Researcher: The target is the S1 motif domain of small ribosomal subunit protein bS1c from Porphyra purpurea: DSLLDVRIKGFNKGGMIVNLEGISGFVPNSHLNNFSKNTSSTNKFIKLKLLNVEEKSNNLILSHR

The starting binder is a nanobody: QVQLQESGGGLVQPGGSLRLSCAASGSISSIYVEGWYRQVPGKERELVATIFSNGNPVFADSARGRFTISRGNAKNTVYLQMNNLKPEDTAVYYCWSLTHHYGPEHTWGQGTQVTVSS

Structure prediction before any mutation:
């Protein structure tokens, strides 16, 4: 499957917050597979799979697994 | 594959209106999100508005209240209606889509110039 190159915006208790071309996205903790969460990652790009588009919340759900 | 073609750009006086069109062709049933972006020379491309497949629009702060985004009846065309245009809206406007055809990917159009002259 193709990977999308998305910008890391930060983290919350549930996972990682990302942005694809201005569109909000989220990677749940279960899909980070112990990916290192640190503030130095903010604004760097990461390659993620698209799991779903949550249209009611206008949000992308992605995976690093 | 999806191909995108913008039209509707041009020269308009401040306070005027323009409607941009983005015609999509190819595997359009796989489109999740479509959007309009703009770029001023020397600056990064910025989001103006997006529209999800369920019709929900999202706007950047600079566009909110002045612009609307909609999809045509056949769902192969997305429109950006721009009202009360200002000189700072001058830019090349690009159509963009996020698709799921053999995996997720995104596609840009060629751009259409909008010039708001004082």

Where do they meet?

Modeller: The site combines target strand residues Leu4, Leu20, Ile23, Leu50, Val53, Asn58 and Leu60 with loop residues Ser2, Glu21, Gly22, Glu55, Lys56 and Ser57. Numbering is sequential along each chain, not by an antibody scheme. All structures and binding outcomes here are computed, not measured. Each variant is compared with the baseline, the best design so far.

Researcher: In CDR3, Leu98 packs against target Leu4, Leu20 and Leu60. Does tryptophan in place of Leu98 diminish binding?

Modeller: Yes, predicted binding falls sharply, and no reliable pose emerges. The indole is probably too bulky to fit among those leucines.

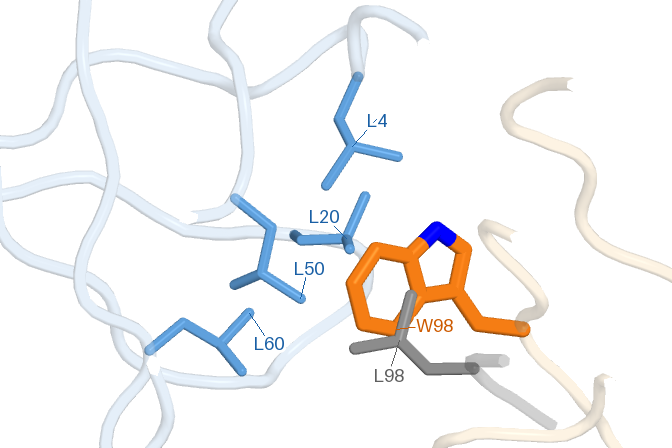
Tryptophan in place of Leu98 near target Leu4, Leu20, Leu50 and Leu60, with the old side chain gray, the new orange and target residues blue. Throughout, dashed lines are the polar contacts of just the one model drawn; a bond that most other predictions lack is treated as absent in the text.

Researcher: In CDR2, Val58 rests on target Asn58. Is threonine in place of Val58 a gain-of-affinity change?

Modeller: Yes, predicted affinity improves, and Thr58 joins the baseline. The contact persists, and a hydroxyl may suit the polar neighbour better than a methyl.

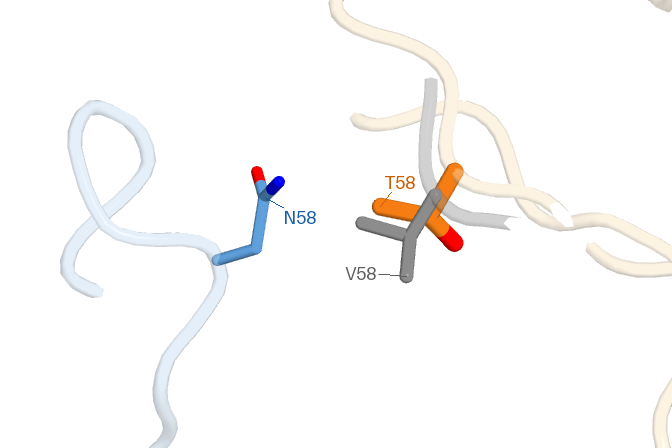
Threonine in place of Val58, beside target Asn58.

Researcher: CDR2's Phe52 contacts target Val53, Glu55 and Asn58; CDR3's Trp96 covers target Leu20, Glu21 and Ile23. Does isoleucine in place of Phe52, with lysine in place of Trp96, raise, lower or preserve binding?

Modeller: It greatly lowers predicted binding, leaving the pose uncertain. Losing two aromatic surfaces may explain it, but their effects cannot be separated.

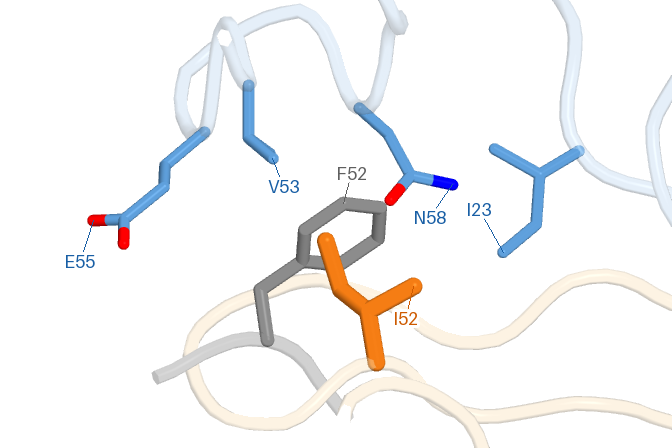
Isoleucine in place of Phe52, with target Ile23, Val53, Glu55 and Asn58.

Researcher: CDR2's Ser53 hydrogen-bonds to target Glu55. Is binding diminished with leucine in place of Ser53?

Modeller: No, predicted binding is about the same, and the baseline stands. Leucine only grazes Glu55, so that bond seems dispensable.

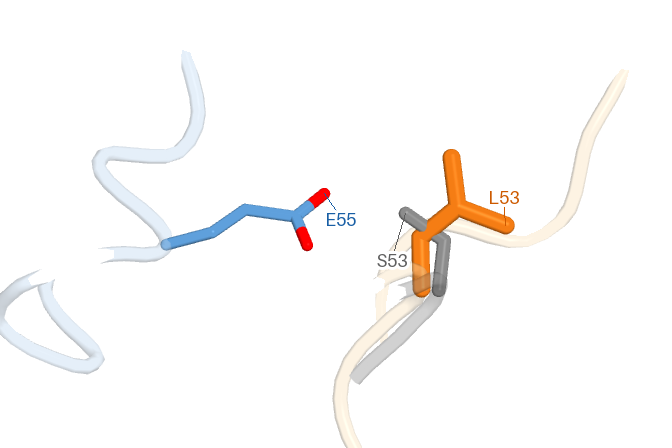
Leucine in place of Ser53, near target Glu55.

Researcher: Next door, Asn54 packs against target Glu55 and makes a backbone hydrogen bond with it. Does histidine in place of Asn54 gain affinity?

Modeller: Yes, modelled affinity improves, and His54 is carried forward. Both contacts remain, so they don't explain the gain; perhaps the ring fits the glutamate better.

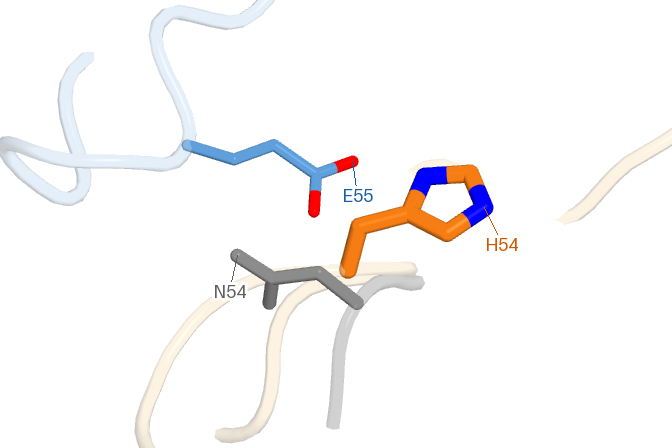
Histidine in place of Asn54, beside target Glu55.

Researcher: CDR2's Gly55 only brushes target Glu55. Which way does arginine in place of Gly55 move binding?

Modeller: Down, in the prediction. Despite its opposite charge, arginine finds no lasting target contact. The loop may need glycine's backbone freedom.

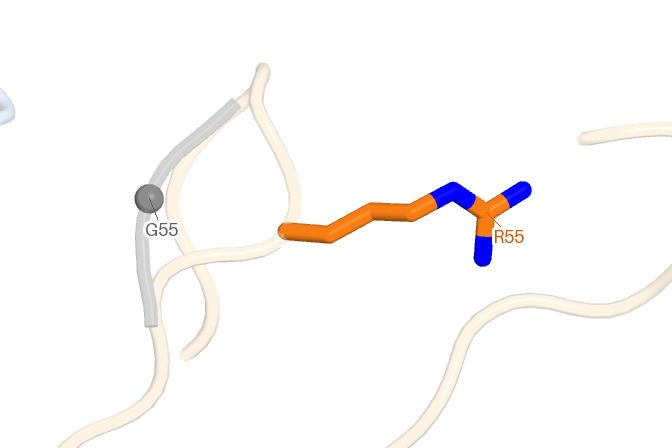
Arginine in place of Gly55, with the old binder laid onto the new pose and no target residue close enough to draw.

Researcher: CDR1's Tyr32 lies against target Leu50 and Val53. Does aspartate in place of Tyr32, with asparagine in place of Phe52, which meets target Val53, Glu55 and Asn58, diminish binding?

Modeller: No, predicted binding holds about level, and neither change is kept. Asp32 retains only Val53, while Asn52 hydrogen-bonds to target Asn58 and the Glu55 backbone. Binder Thr50 also bonds to Asn58, though His54 loses its backbone bond. Polar gains may offset lost packing.

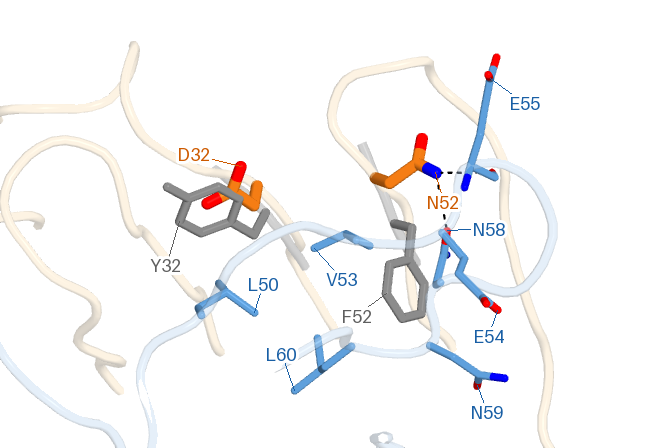
Aspartate in place of Tyr32 and asparagine in place of Phe52, with target Leu50, Val53, Glu55 and Asn58.

Researcher: Binder Phe52 and Thr58 both touch target Asn58. Is aspartate in place of Phe52, with leucine in place of Thr58, a gain in affinity?

Modeller: No, predicted affinity drops steeply, without a dependable pose. Aspartate might repel target Glu55, but either change could be responsible.

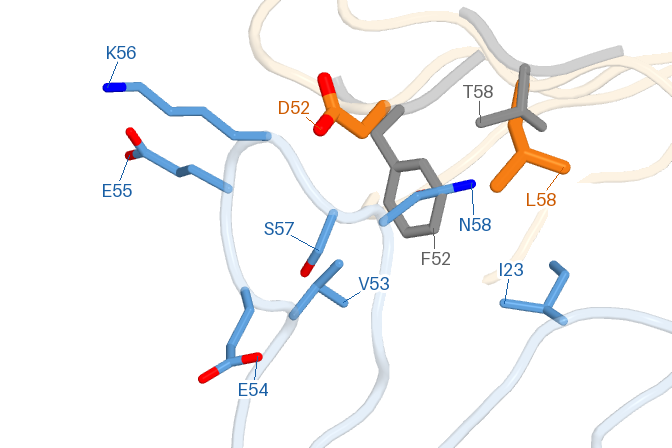
Aspartate in place of Phe52 and leucine in place of Thr58, with target Val53, Glu55, Ser57 and Asn58.

Researcher: Does leucine in place of Phe52 alone, facing target Val53, Glu55 and Asn58, raise, lower or preserve binding?

Modeller: It lowers predicted binding considerably. Leucine reaches the same residues, but His54 loses its backbone bond to Glu55. Leucine plausibly offers neither the ring's flat surface nor asparagine's compensating bonds.

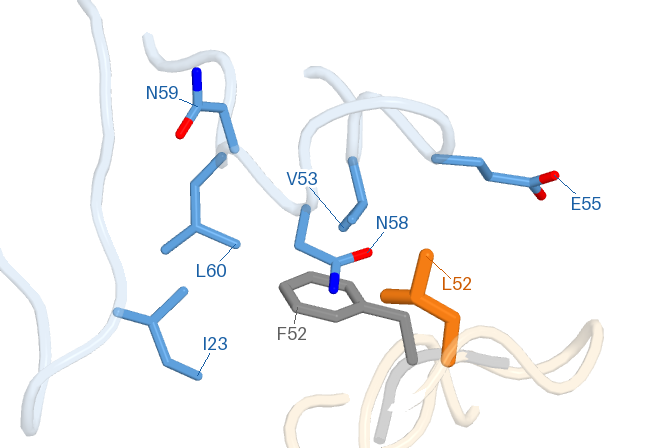
Leucine in place of Phe52, with target Val53, Glu55 and Asn58.

Researcher: CDR3's Gly103 skims target Ser2. Is binding diminished with tyrosine in place of Gly103?

Modeller: No, it is essentially undiminished in the prediction. Tyrosine packs against Ser2, but binder Pro104 loses target Ser2 and Leu4, apparently an even trade.

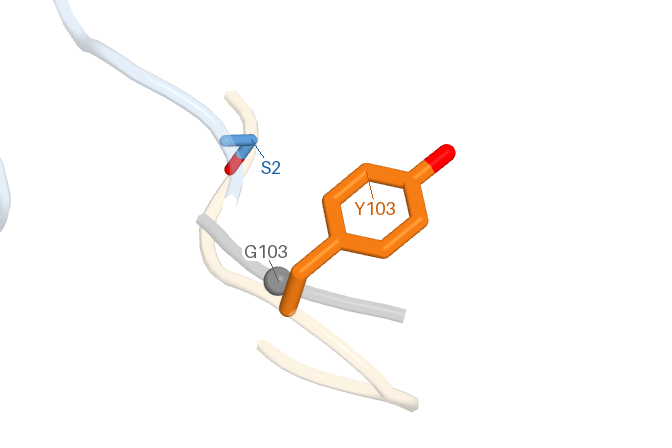
Tyrosine in place of Gly103, beside target Ser2.

Researcher: At that same light contact with target Ser2, does serine in place of Gly103 gain affinity?

Modeller: No, computed affinity is about unchanged. The same exchange of contacts occurs, suggesting side-chain size matters little here. The baseline keeps glycine.

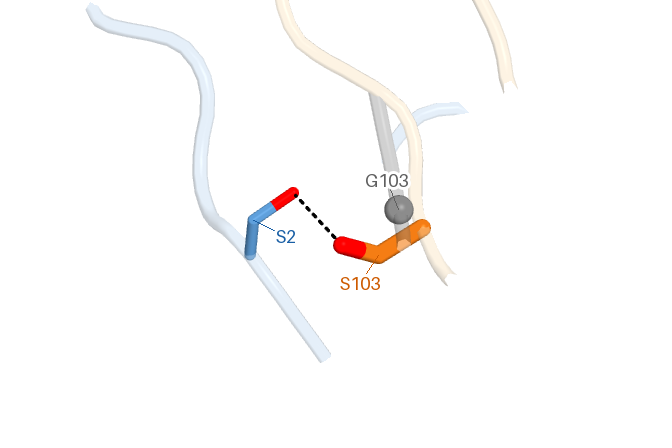
Serine in place of Gly103, beside target Ser2.

Researcher: CDR2's Thr50 sits against target Ile23. What does tyrosine in place of Thr50 do to binding?

Modeller: It lowers predicted binding. Tyrosine keeps Ile23, binder Phe52 reaches target Leu60, and Thr58 bonds to target Asn58. Those additions don't explain the loss; the larger ring may strain the fit.

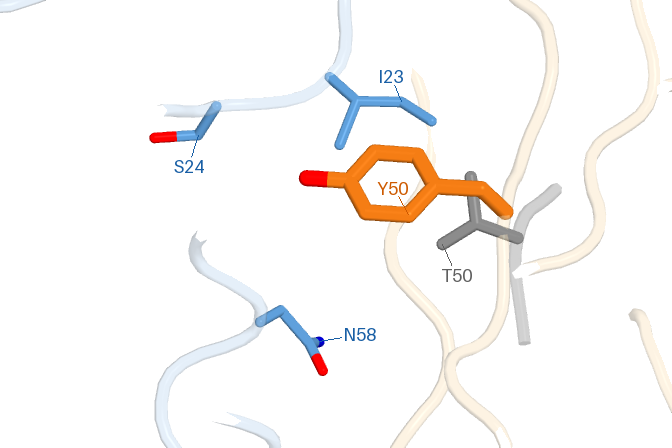
Tyrosine in place of Thr50, with target Ile23, Ser24 and Asn58.

Researcher: Phe52 meets target Val53, Glu55 and Asn58, and Leu98 meets target Leu4, Leu20 and Leu60. Does asparagine in place of Phe52, with phenylalanine in place of Leu98, diminish binding?

Modeller: Yes, severely, in the prediction. Asn52 bonds to Glu55 and Asn58 again, His54 loses its backbone bond, and Phe98 adds target Leu50. Given tryptophan's result, crowding at 98 is plausible, though this pair doesn't isolate it.

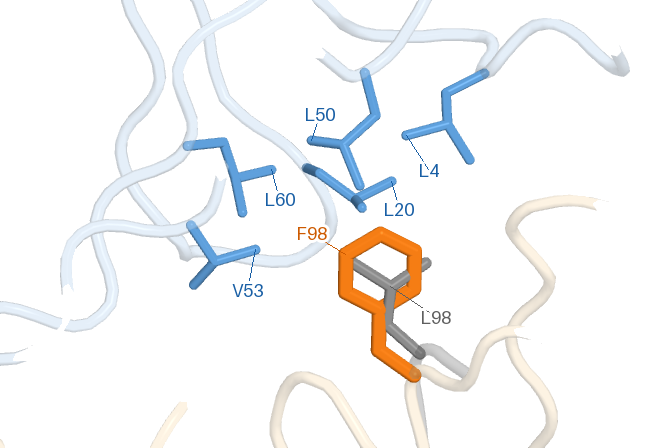
Phenylalanine in place of Leu98, with target Leu4, Leu20, Leu50, Val53 and Leu60.

Researcher: In CDR3, Tyr102 grazes target Ser2, while Pro104 packs against target Ser2, Leu4 and Leu50. Does phenylalanine in place of Tyr102, with arginine in place of Pro104, gain affinity?

Modeller: No, it reduces predicted affinity. Phe102 has no stable contact and Arg104 just brushes Ser2, although Leu98 picks up Leu50. Losing proline's nonpolar packing may contribute.

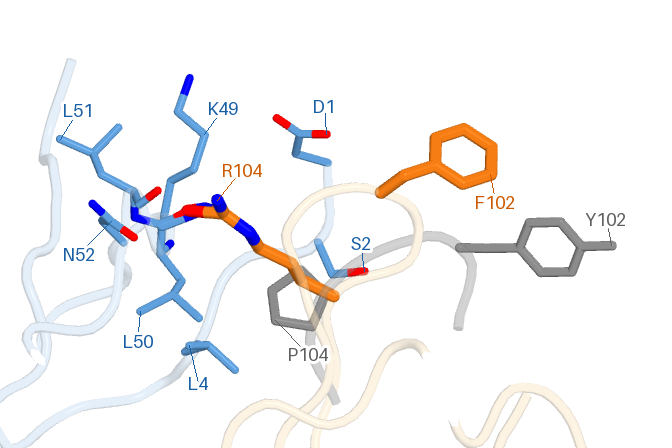
Phenylalanine in place of Tyr102 and arginine in place of Pro104, with target Ser2, Leu4 and Leu50.

Researcher: Phe52 contacts target Val53, Glu55 and Asn58, and Ser53 has a backbone hydrogen bond with Glu55. Does asparagine in place of Phe52, with glycine in place of Ser53, raise, lower or preserve binding?

Modeller: It raises predicted binding greatly, and both changes enter the baseline. Asn52 hydrogen-bonds to Asn58 and to Glu55's backbone and side chain. Binder Thr50 bonds to Asn58, and Thr58 reaches target Ser57. Some contacts go, including His54's backbone bond and Leu98's with target Leu20. Gly53 makes no steady contact but may let the loop settle; neither change alone can claim the credit.

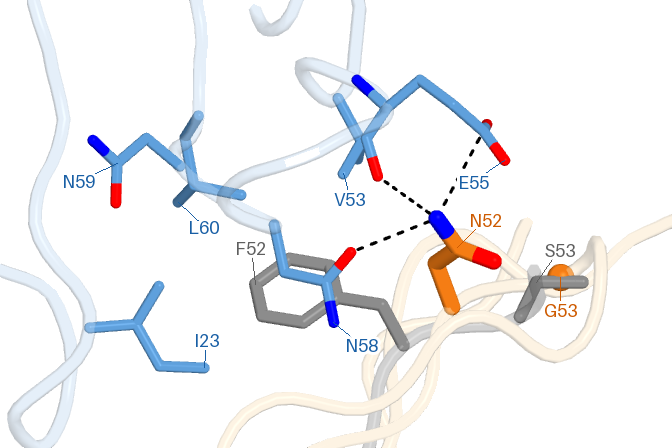
Asparagine in place of Phe52 and glycine in place of Ser53, with target Val53, Glu55 and Asn58.

Researcher: CDR2's Asn56 makes a backbone hydrogen bond with target Asn58, and Thr58 rests on target Ser57 and Asn58. Is binding diminished by lysine in place of Asn56 with asparagine in place of Thr58?

Modeller: Yes, modelled binding weakens. Lys56 retains the bond, but the binder's new Asn58 only skims target Lys56, Ser57 and Asn58. Looser packing may contribute, as may lysine's charge.

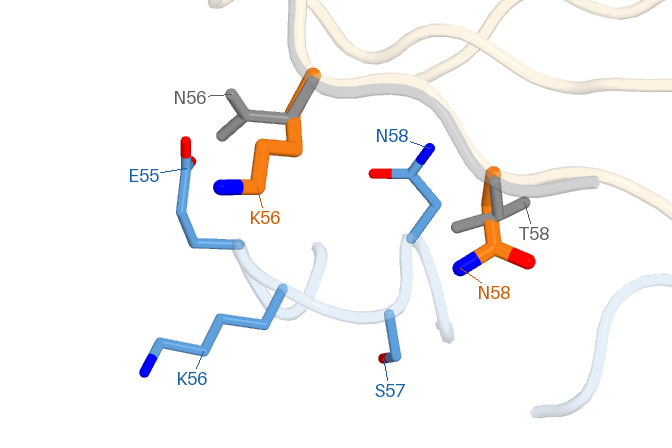
Lysine in place of Asn56 and asparagine in place of Thr58, with target Glu55, Lys56, Ser57 and Asn58.

Researcher: CDR2's Ile51 hardly meets target Asn58. Is serine in place of Ile51 a gain-of-affinity change?

Modeller: No, predicted affinity falls heavily, with no trustworthy pose. So faint a contact cannot explain that; isoleucine probably supports the loop from within the nanobody.

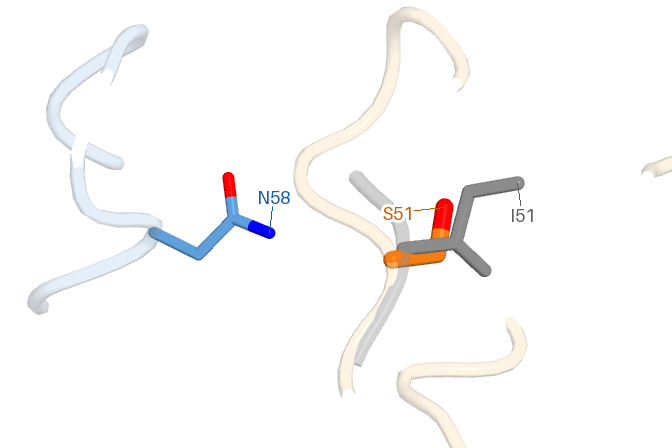
Serine in place of Ile51 near target Asn58, with the variant laid onto the earlier design's pose.

Researcher: Tyr32 still covers target Leu50 and Val53. Does asparagine in place of Tyr32 raise, lower or preserve binding?

Modeller: It lowers predicted binding markedly. Asparagine scarcely reaches either, binder Val33 shifts from target Ile23 to Val53, and Asn52 and His54 each lose a bond to target Glu55. The ring probably steadies this arrangement; the earlier aspartate came with another change, on a different baseline.

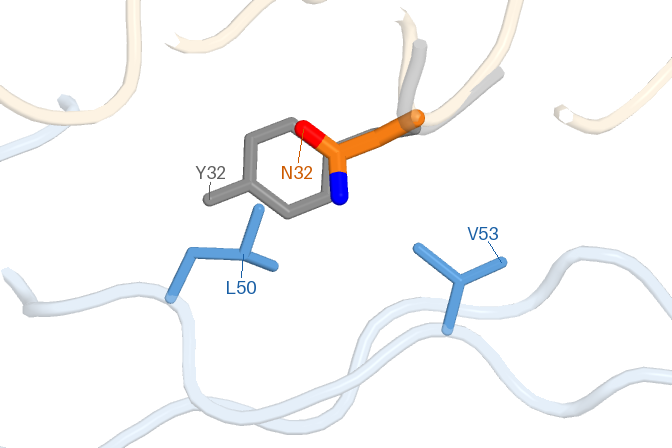
Asparagine in place of Tyr32, with target Leu50 and Val53.

Researcher: Thr50 now packs against target Ile23 and hydrogen-bonds to target Asn58. Does valine in place of Thr50 diminish binding?

Modeller: Yes, predicted binding declines. Valine only brushes both, Asn52 loses a bond to target Glu55, and Thr58 trades packing for hydrogen bonds. Valine matches threonine's size, so the hydroxyl appears to matter.

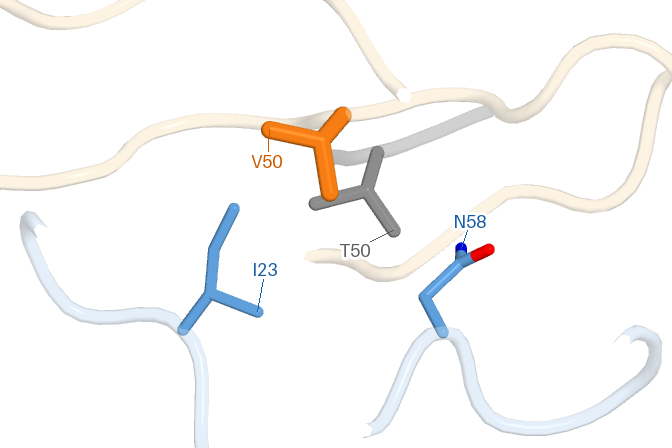
Valine in place of Thr50, with target Ile23 and Asn58.

Researcher: Which design is best overall?

Modeller: The one carrying Asn52, Gly53, His54 and Thr58, confidently modelled and predicted to bind far better than the start: QVQLQESGGGLVQPGGSLRLSCAASGSISSIYVEGWYRQVPGKERELVATINGHGNPTFADSARGRFTISRGNAKNTVYLQMNNLKPEDTAVYYCWSLTHHYGPEHTWGQGTQVTVSS

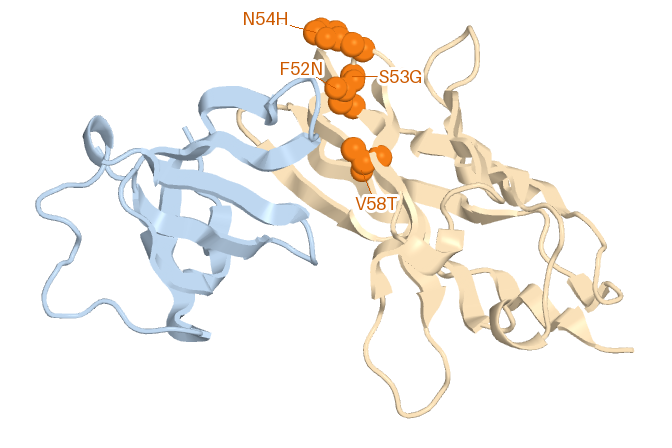
The final complex, target pale blue and binder pale orange, with side chains that differ from the start as orange spheres.

Researcher: What does this target want from a binder?

Modeller: The predictions favor fitted nonpolar cover for its hydrophobic strands: binder Tyr32 on target Leu50 and Val53, Leu98 on Leu4 and Leu60, Pro104 on Leu4 and Leu50, and Trp96 across Leu20, Glu21 and Ile23. Framework Tyr37 and Trp108 also hold target Glu21.

Around target Glu55, Ser57 and Asn58, they favor polar CDR2 side chains: threonines at 50 and 58, histidine at 54, and asparagine at 52 paired with glycine at 53. Binder Ile51 and Gly55 seem worth keeping for loop shape, while position 103 is tolerant. They disfavor aromatic bulk at 50 or 98, valine at 50, leucine at 52 and asparagine at 32.